Side-chain swaps in a minibinder against a DUF1488 protein

The target is a DUF1488 domain-containing protein from the Rhizobium/Agrobacterium group.

Target sequence: MTVSFPNAARSYDETKQRIRFLGHDGMFEVKFFLNIEALGLDRPVRDLSEADYLKAFDAMRAKILKVAERLYKSRGGNAVNLESSDF

Starting minibinder: HNESPEEREERRERENKILLWNLKYRKKEAEKMLAKGGAGFTIERLEVGLDAYRKLLAALEASGKATPEVIKVLKEVIVLIEKIIAVKKQ

Folding the sequences together gives this model.
Amino acid sequence: MTVSFPNAARSYDETKQRIRFLGHDGMFEVKFFLNIEALGLDRPVRDLSEADYLKAFDAMRAKILKVAERLYKSRGGNAVNLESSDF
Amino acid sequence: HNESPEEREERRERENKILLWNLKYRKKEAEKMLAKGGAGFTIERLEVGLDAYRKLLAALEASGKATPEVIKVLKEVIVLIEKIIAVKKQ
């Protein structure tokens, strides 16, 4: 059971304050959701835009994907939440 | 920030391209699994995935928002999963 991230696409969900991205376990889709607090931005949320969050995600991508893979291996399922405590 | 109609259409086109890319990637993965006789997944897990793909196809056909190419590749993935299940039951 392994997940890969060949497509770099990600999207911001303002309502839930998280970033969605996808992995693949073979032909299975695995959804990942990163709470924006995990990005470690030190500005007030009201001062941050979608572009700010996506830029921070891209800068932290390698670490996010390592954590995502680790959590998928330990938890399984078709949806995995990444929180600040996972970093 | 409100999207113009042109910006909305461009976003939809990008979303369809991403969906297509991901479906083609998963099609290749299904082809590899068929070649291995379905090793690595149980029939039960494959049937759950097949049901999910069939529901996605129905939703995309009902909405009319997916391109014909997305529909074609999605149908091809469904056929491949059906074949994998058939091989595993032999």
């Amino acid at each position: 059971m392994t997940v890969s991230f060949p497509n770099a696409a990600r999207s911001y969900d303002e309502t839930k304050q998280r970033i969605r991205f996808l992995g693949h376990d073979g032909m299975f889709e695995v959804k990942f959701f990163l709470n924006i607090e995990a990005l470690g931005l030190d500005r007030p949320v009201r001062d941050l835009s979608e572009a700010d969050y996506l830029k921070a995600f891209d800068a932290m991508r390698a670490k996010i994907l390592k954590v995502a893979e680790r959590l998928y291996k330990s938890r399984g399922g078709n949806a995995v939440n990444l929180e600040s405590s996972d970093f | 920030h409100n999207e113009s109609p042109e910006e909305r259409e461009e976003r939809r086109e990008r979303e369809n391209k991403i969906l297509l890319w991901n479906l083609k990637y998963r099609k290749k993965e299904a082809e590899k699994m068929l070649a291995k006789g379905g090793a690595g997944f149980t029939i039960e897990r494959l049937e759950v995935g097949l049901d999910a793909y069939r529901k996605l196809l129905a939703a995309l056909e009902a909405s009319g928002k997916a391109t014909p190419e997305v529909i074609k590749v999605l149908k091809e993935v469904i056929v491949l999963i059906e074949k994998i299940i058939a091989v595993k039951k032999q």

Every structure here is a computed model of the complex, and every outcome is a prediction, not a measurement.

1. The first variant, p.Phe41His, ranks worse than the starting design, which stays as the parent. Phe41 sits in a binder loop and rests against the target's Asp25 and Phe28. Histidine still reaches Phe28 but lets go of Asp25, and a new hydrogen bond from binder Asn22 to target Asn7 does not make up the difference. The smaller, more polar ring probably covers this patch less well than a phenyl ring does.

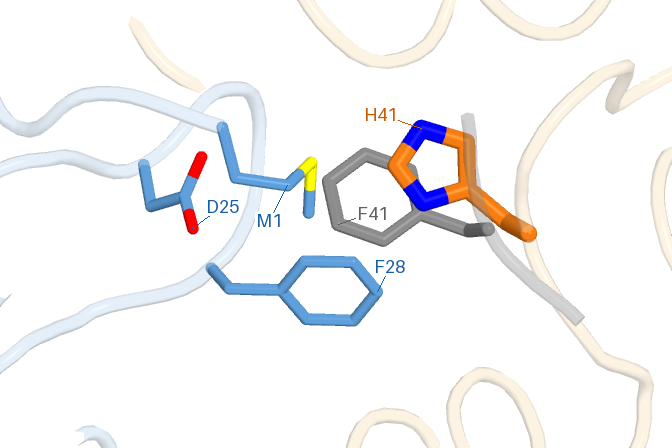
The p.Phe41His swap beside target Met1, Asp25 and Phe28, with the old side chain gray, the new one orange and target residues blue. These views use one predicted model apiece and draw its polar contacts as dashes; the text goes by what most predictions agree on, which may be fewer bonds.

2. With p.Asn22His, predicted binding is severely impaired. In the parent, this helix 1 asparagine lies against target His24 and hydrogen-bonds to it. The variant cannot be placed reliably on the target, so there are no new contacts to read. Histidine can also form hydrogen bonds, but its ring is bulkier and holds its polar atoms differently, which may not suit a spot that fits a short amide. Asn22 stays.

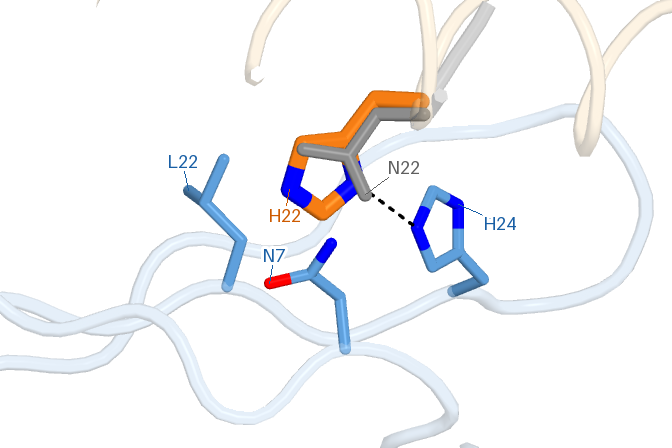
Binder p.Asn22His, shown with target Asn7, Leu22 and His24.

3. The swap p.Arg45Gln ranks far worse and is dropped. Arg45, on binder helix 2, leans on target Phe28, and with glutamine there the model finds no convincing arrangement of the two proteins. Arginine offers an aromatic ring both a long aliphatic stem and a flat, charged tip. Glutamine is shorter and neutral, so lost reach or lost charge could be responsible.

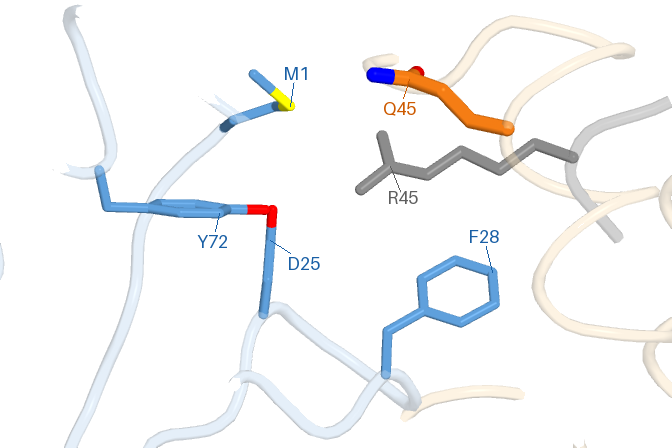
The site of p.Arg45Gln, with target Met1, Asp25, Phe28 and Tyr72.

4. Next comes p.Met33Gln, which is predicted to improve binding greatly. The original methionine on binder helix 1 only grazes target Met27, whereas glutamine settles against it. Meanwhile binder Leu46 and Ile81 lose touch with Met27, so the packing around that residue is rearranged. Glutamine may suit the position because it can lay its methylenes against a hydrophobic neighbor while leaving its amide in water, though the contacts alone hardly explain so large a gain. This variant becomes the parent.

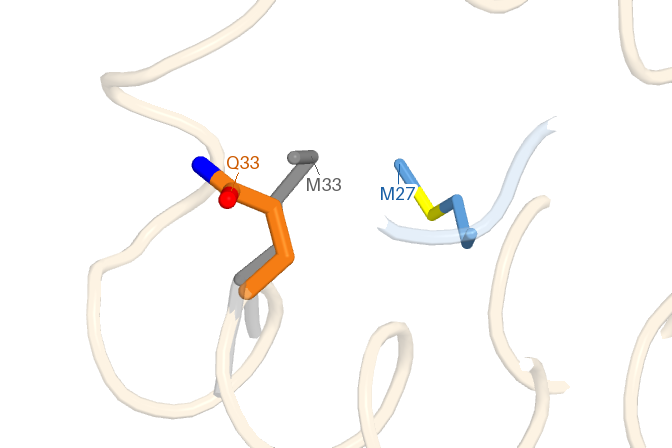
Binder p.Met33Gln next to target Met27.

5. Against the new parent, p.Arg26Glu ranks far worse. From binder helix 1, Arg26 runs along target His24, Met27, Phe28 and Glu29, hydrogen-bonding to His24 and forming a salt bridge with Glu29. Glutamate keeps the His24 and Met27 interactions, but it gives up Phe28 and sets a negative charge near target Glu29. Binder Asn22 also leaves target His24 for Asn7. Turning an attraction into a repulsion is a likely part of the cost, along with the shorter reach, and the arginine is retained.

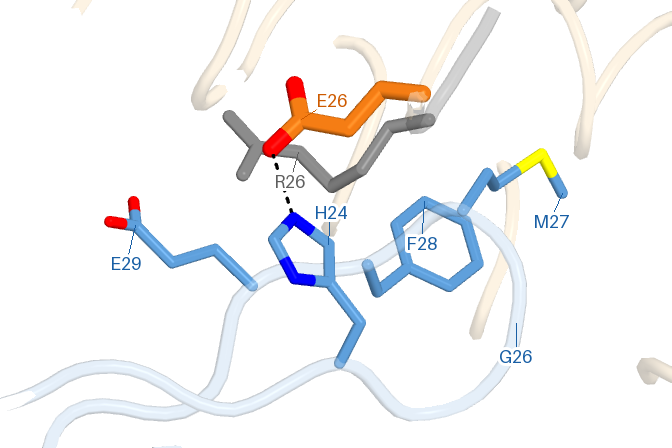
The p.Arg26Glu swap among target His24, Gly26, Met27, Phe28 and Glu29.

6. A large drop in rank follows p.Trp21Glu. The tryptophan on binder helix 1 covers target loop residues Pro6 and Asn7, while glutamate finds no lasting partner. Nearby, binder Ile18 comes off target Ala9 and binder Asn22 off target His24. New contacts appear farther along, from binder Arg26 to the target's Gly26 backbone and from binder Arg45 to the target's Met1 and Tyr72. This looks like a binder shifting once it lacks a broad ring to lay against the proline. The parent keeps Trp21.

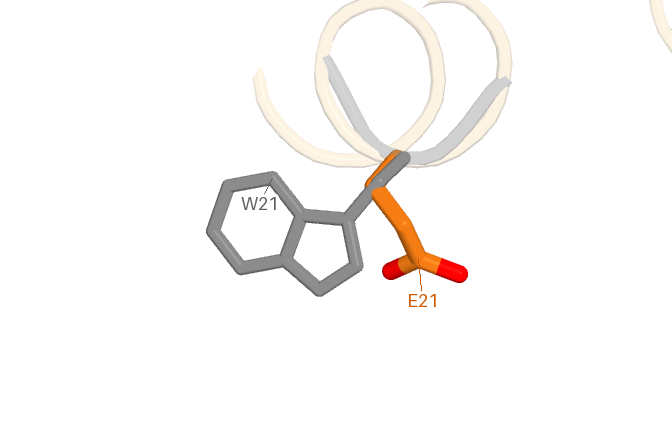
The p.Trp21Glu swap, with the old binder laid onto the new pose and no target residue near enough to draw.

7. The variant p.Glu29Lys is predicted to impair binding and is not carried forward. The binder's own Glu29, on helix 1, touches target Gly26 and Met27, and lysine does the same. The only added interaction is a hydrogen bond between binder Asn22 and target Asn7, so the contacts do not explain the result. One possibility is that another positive charge is unwelcome a helical turn from binder Arg26.

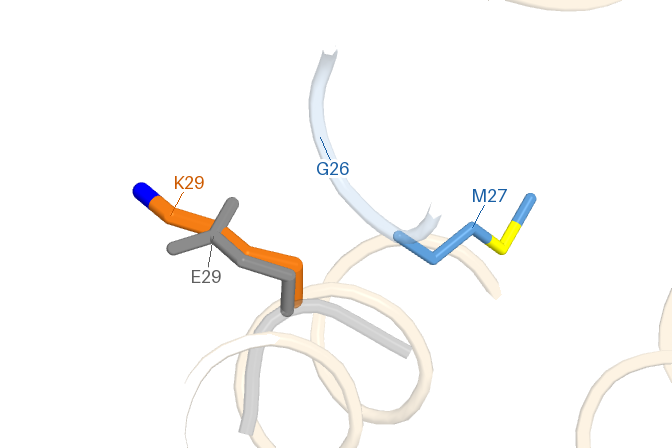
Binder p.Glu29Lys alongside target Gly26 and Met27.

8. Introducing p.Tyr25Ile makes the design rank far worse. Tyr25 extends from binder helix 1 to lie against target Pro6 and His24 and to hydrogen-bond with target Ser4. Isoleucine holds none of these. The damage spreads along the helix, as binder Ile18, Trp21 and Asn22 lose their packing with target Ala9, Pro6 and His24, respectively. Binder Arg26 picks up the target's Gly26 backbone and binder Ile81 its Phe28, without rescuing the variant. Hydrophobic character alone seems insufficient here, and the swap is discarded.

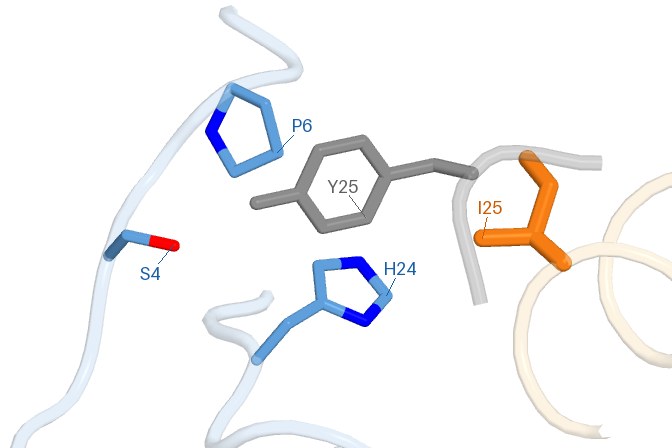
The p.Tyr25Ile swap with target Ser4, Pro6 and His24.

9. At the same position, p.Tyr25Asn is predicted to impair binding sharply. Asparagine makes no persistent contact where tyrosine met target Ser4, Pro6 and His24. Binder Trp21 lifts off target Pro6 and Asn7, and binder Ile18 off target Ala9, while binder Arg26 again bonds to the target's Gly26 backbone. A polar group is apparently of little use on a side chain too short to deliver it. The parent is unchanged.

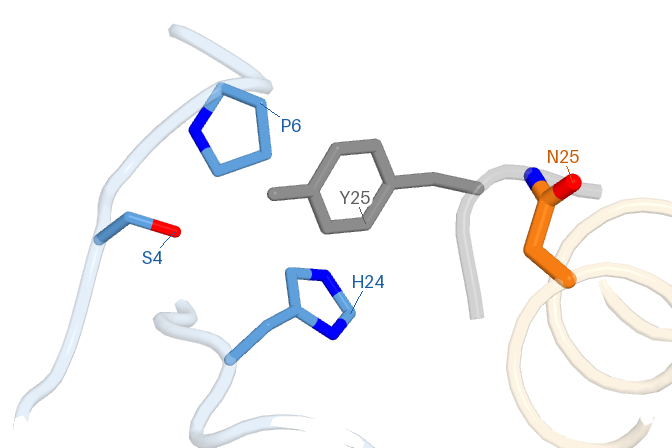
Target Ser4, Pro6 and His24 around binder p.Tyr25Asn.

10. The swap p.Leu56Phe ranks better than the parent. Position 56 is on binder helix 2, and neither leucine nor phenylalanine engages the target in any sustained way, so the interface offers no direct explanation. The larger ring might fill space between the binder's helices and steady the binding face, but that is conjecture. Phe56 joins Gln33 in the parent.

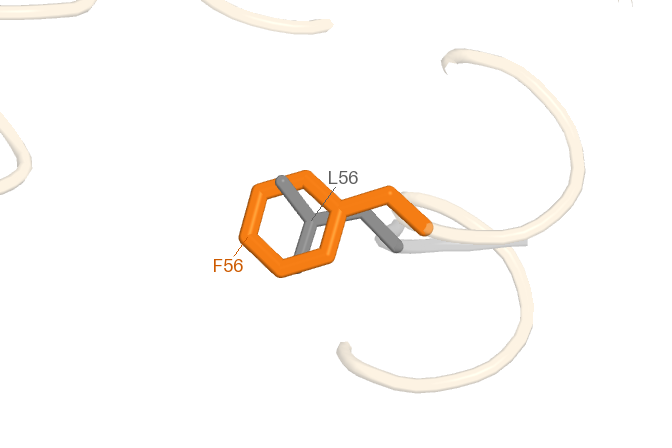
Binder p.Leu56Phe, with no target residue close enough to be drawn.

11. With p.Tyr53Asp, the design ranks worse. Tyr53, on binder helix 2, hydrogen-bonds to the backbone of target Met27 and sits against target Phe28; aspartate does neither. Binder Arg26 takes over bonding to that backbone and binder Leu46 returns to Met27. However, Arg26 no longer lies against target Phe28 and Glu29, and binder Tyr25 loses its bond to target Ser4. The tyrosine, which is kept, may therefore both grip the target and leave the arginine free for its usual partners.

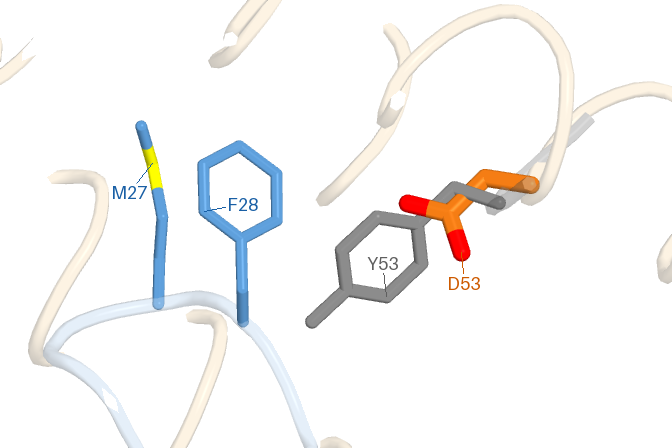
The p.Tyr53Asp swap near target Met27 and Phe28.

12. Predicted binding is heavily impaired by p.Arg26Leu. The parent's arginine spans target His24, Met27, Phe28 and Glu29 and pairs with the charge of the last, while the leucine variant yields no trustworthy complex. Leucine brings no repelling charge, so taken with the glutamate variant it suggests that avoiding repulsion is not enough. The position appears to need arginine's length, its positive charge or both, and Arg26 remains.

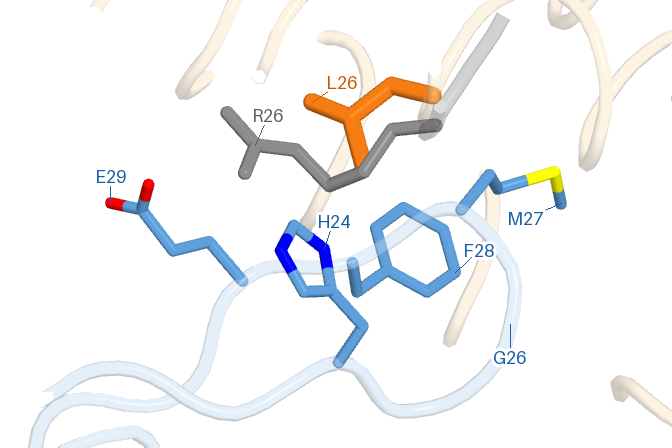
Binder p.Arg26Leu, drawn with target His24, Gly26, Met27, Phe28 and Glu29.

13. The variant p.Arg45Tyr ranks far worse and is set aside. Tyrosine preserves the contact that arginine makes with target Phe28 and even adds a hydrogen bond to target Tyr72, while binder Ile84, on helix 3, slips off target Met27. These modest changes do not account for so large a fall. Since glutamine and tyrosine are both neutral and both fare badly, the positive charge may matter, although Arg45 shows no salt bridge to the target.

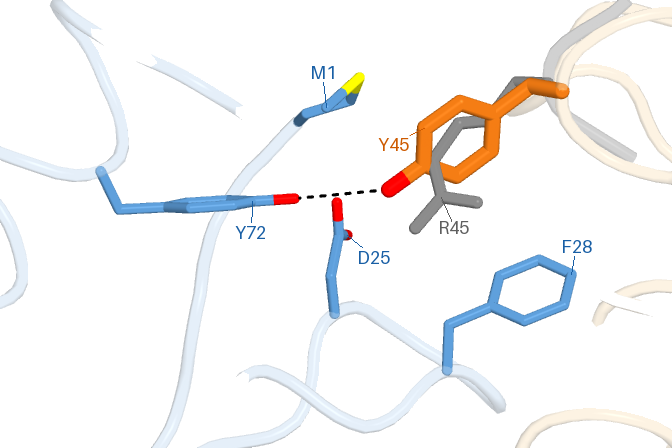
Target Met1, Asp25, Phe28 and Tyr72 around binder p.Arg45Tyr.

14. For p.Tyr25Gln, the prediction is much poorer binding. Glutamine is longer than asparagine, yet it too fails to hold the tyrosine's partners, target Ser4, Pro6 and His24. Binder Ile18 and Trp21 again release the target's Ala9, Pro6 and Asn7, as binder Arg26 bonds to the target's Gly26 backbone and binder Arg45 to its Tyr72. All three replacements remove the aromatic ring and loosen the neighboring residues, which suggests that Tyr25 seats this whole stretch of helix 1. It stays in the parent.

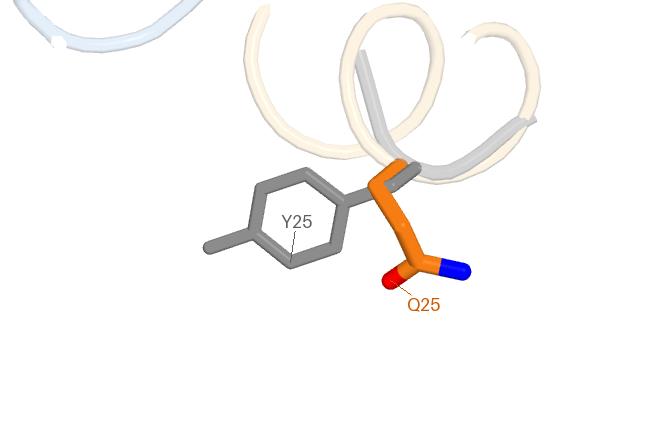
The p.Tyr25Gln swap with target Ser4, Pro6 and His24, the old binder laid onto the new pose.

15. The swap p.Ile18Leu is predicted to improve binding. Both isomers touch target Ala9 from binder helix 1, so the visible differences lie elsewhere. Binder Asn22 gains a hydrogen bond to target Asn7 and a contact with target Leu22, while binder Tyr25 gives up its bond to target Ser4. Leucine branches farther from the backbone and is generally more comfortable in a helix, which may let this segment sit better. The Asn7 bond is unlikely to be the whole reason, since it also appears in variants that rank worse. Leu18 is carried forward.

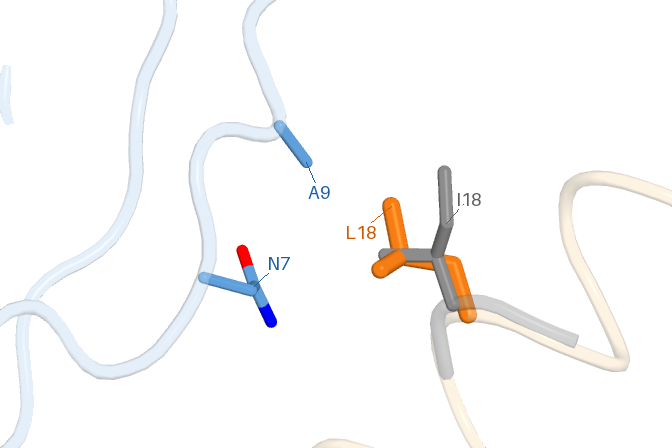
Binder p.Ile18Leu beside target Asn7 and Ala9.

16. Compared with that parent, p.Leu46Arg ranks far worse and is not kept. Leu46, on binder helix 2, now nestles against target Phe28, and with arginine in its place no dependable binding mode emerges. A long, charged side chain is probably hard to accommodate in this hydrophobic contact. Arginine is favored at neighboring position 45, which meets the same ring, so the exact placement of the charge seems to matter.

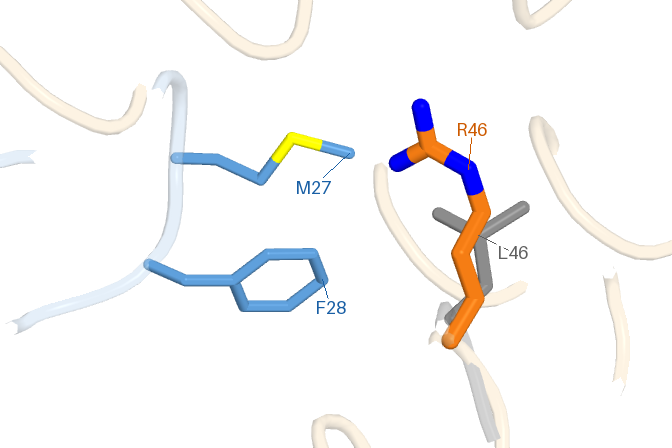
The p.Leu46Arg swap with target Met27 and Phe28, the variant laid onto the earlier design's pose.

The best design overall is p.Ile18Leu/p.Met33Gln/p.Leu56Phe. It ranks far better than the starting minibinder, and its interface is modeled with confidence.

Final sequence: HNESPEEREERRERENKLLLWNLKYRKKEAEKQLAKGGAGFTIERLEVGLDAYRKFLAALEASGKATPEVIKVLKEVIVLIEKIIAVKKQ

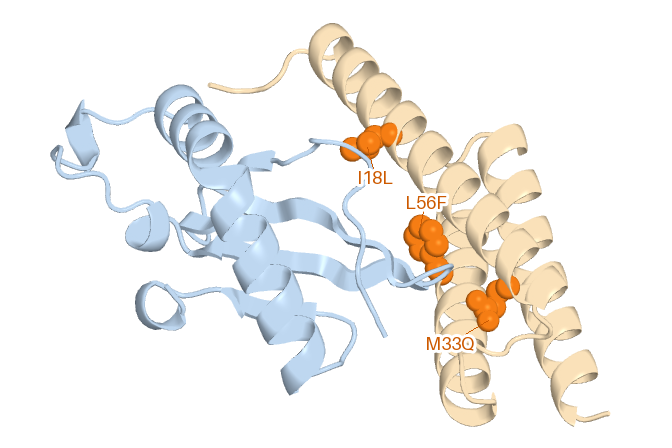
The whole final complex, with the target pale blue, the binder pale orange and the side chains that differ from the start as orange spheres.

The predictions favor a binder that holds two neighboring patches of this target. Over the target's Pro6, Asn7, Ala9 and His24, they favor a helix presenting aromatic rings at binder positions 21 and 25, a compact amide at 22 and leucine at 18. The ring of Tyr25 seems to count for more than its hydrogen bond to target Ser4, which the best design does without.

Around the target's Met27 and Phe28, the models prefer close packing from binder Gln33, Phe41, Arg45 and Leu46, with Tyr53 bonding to the target backbone and Arg26 reaching across to the target's Glu29. The binder's own position 29 does better as glutamate than as lysine, and away from the interface phenylalanine is preferred to leucine at 56. The swaps to avoid, on these predictions, are those that shrink the interface aromatics, replace either arginine with a neutral or acidic residue, put histidine at 22 or bring a positive charge to 46. A new hydrogen bond elsewhere does not compensate for such losses in any variant tried.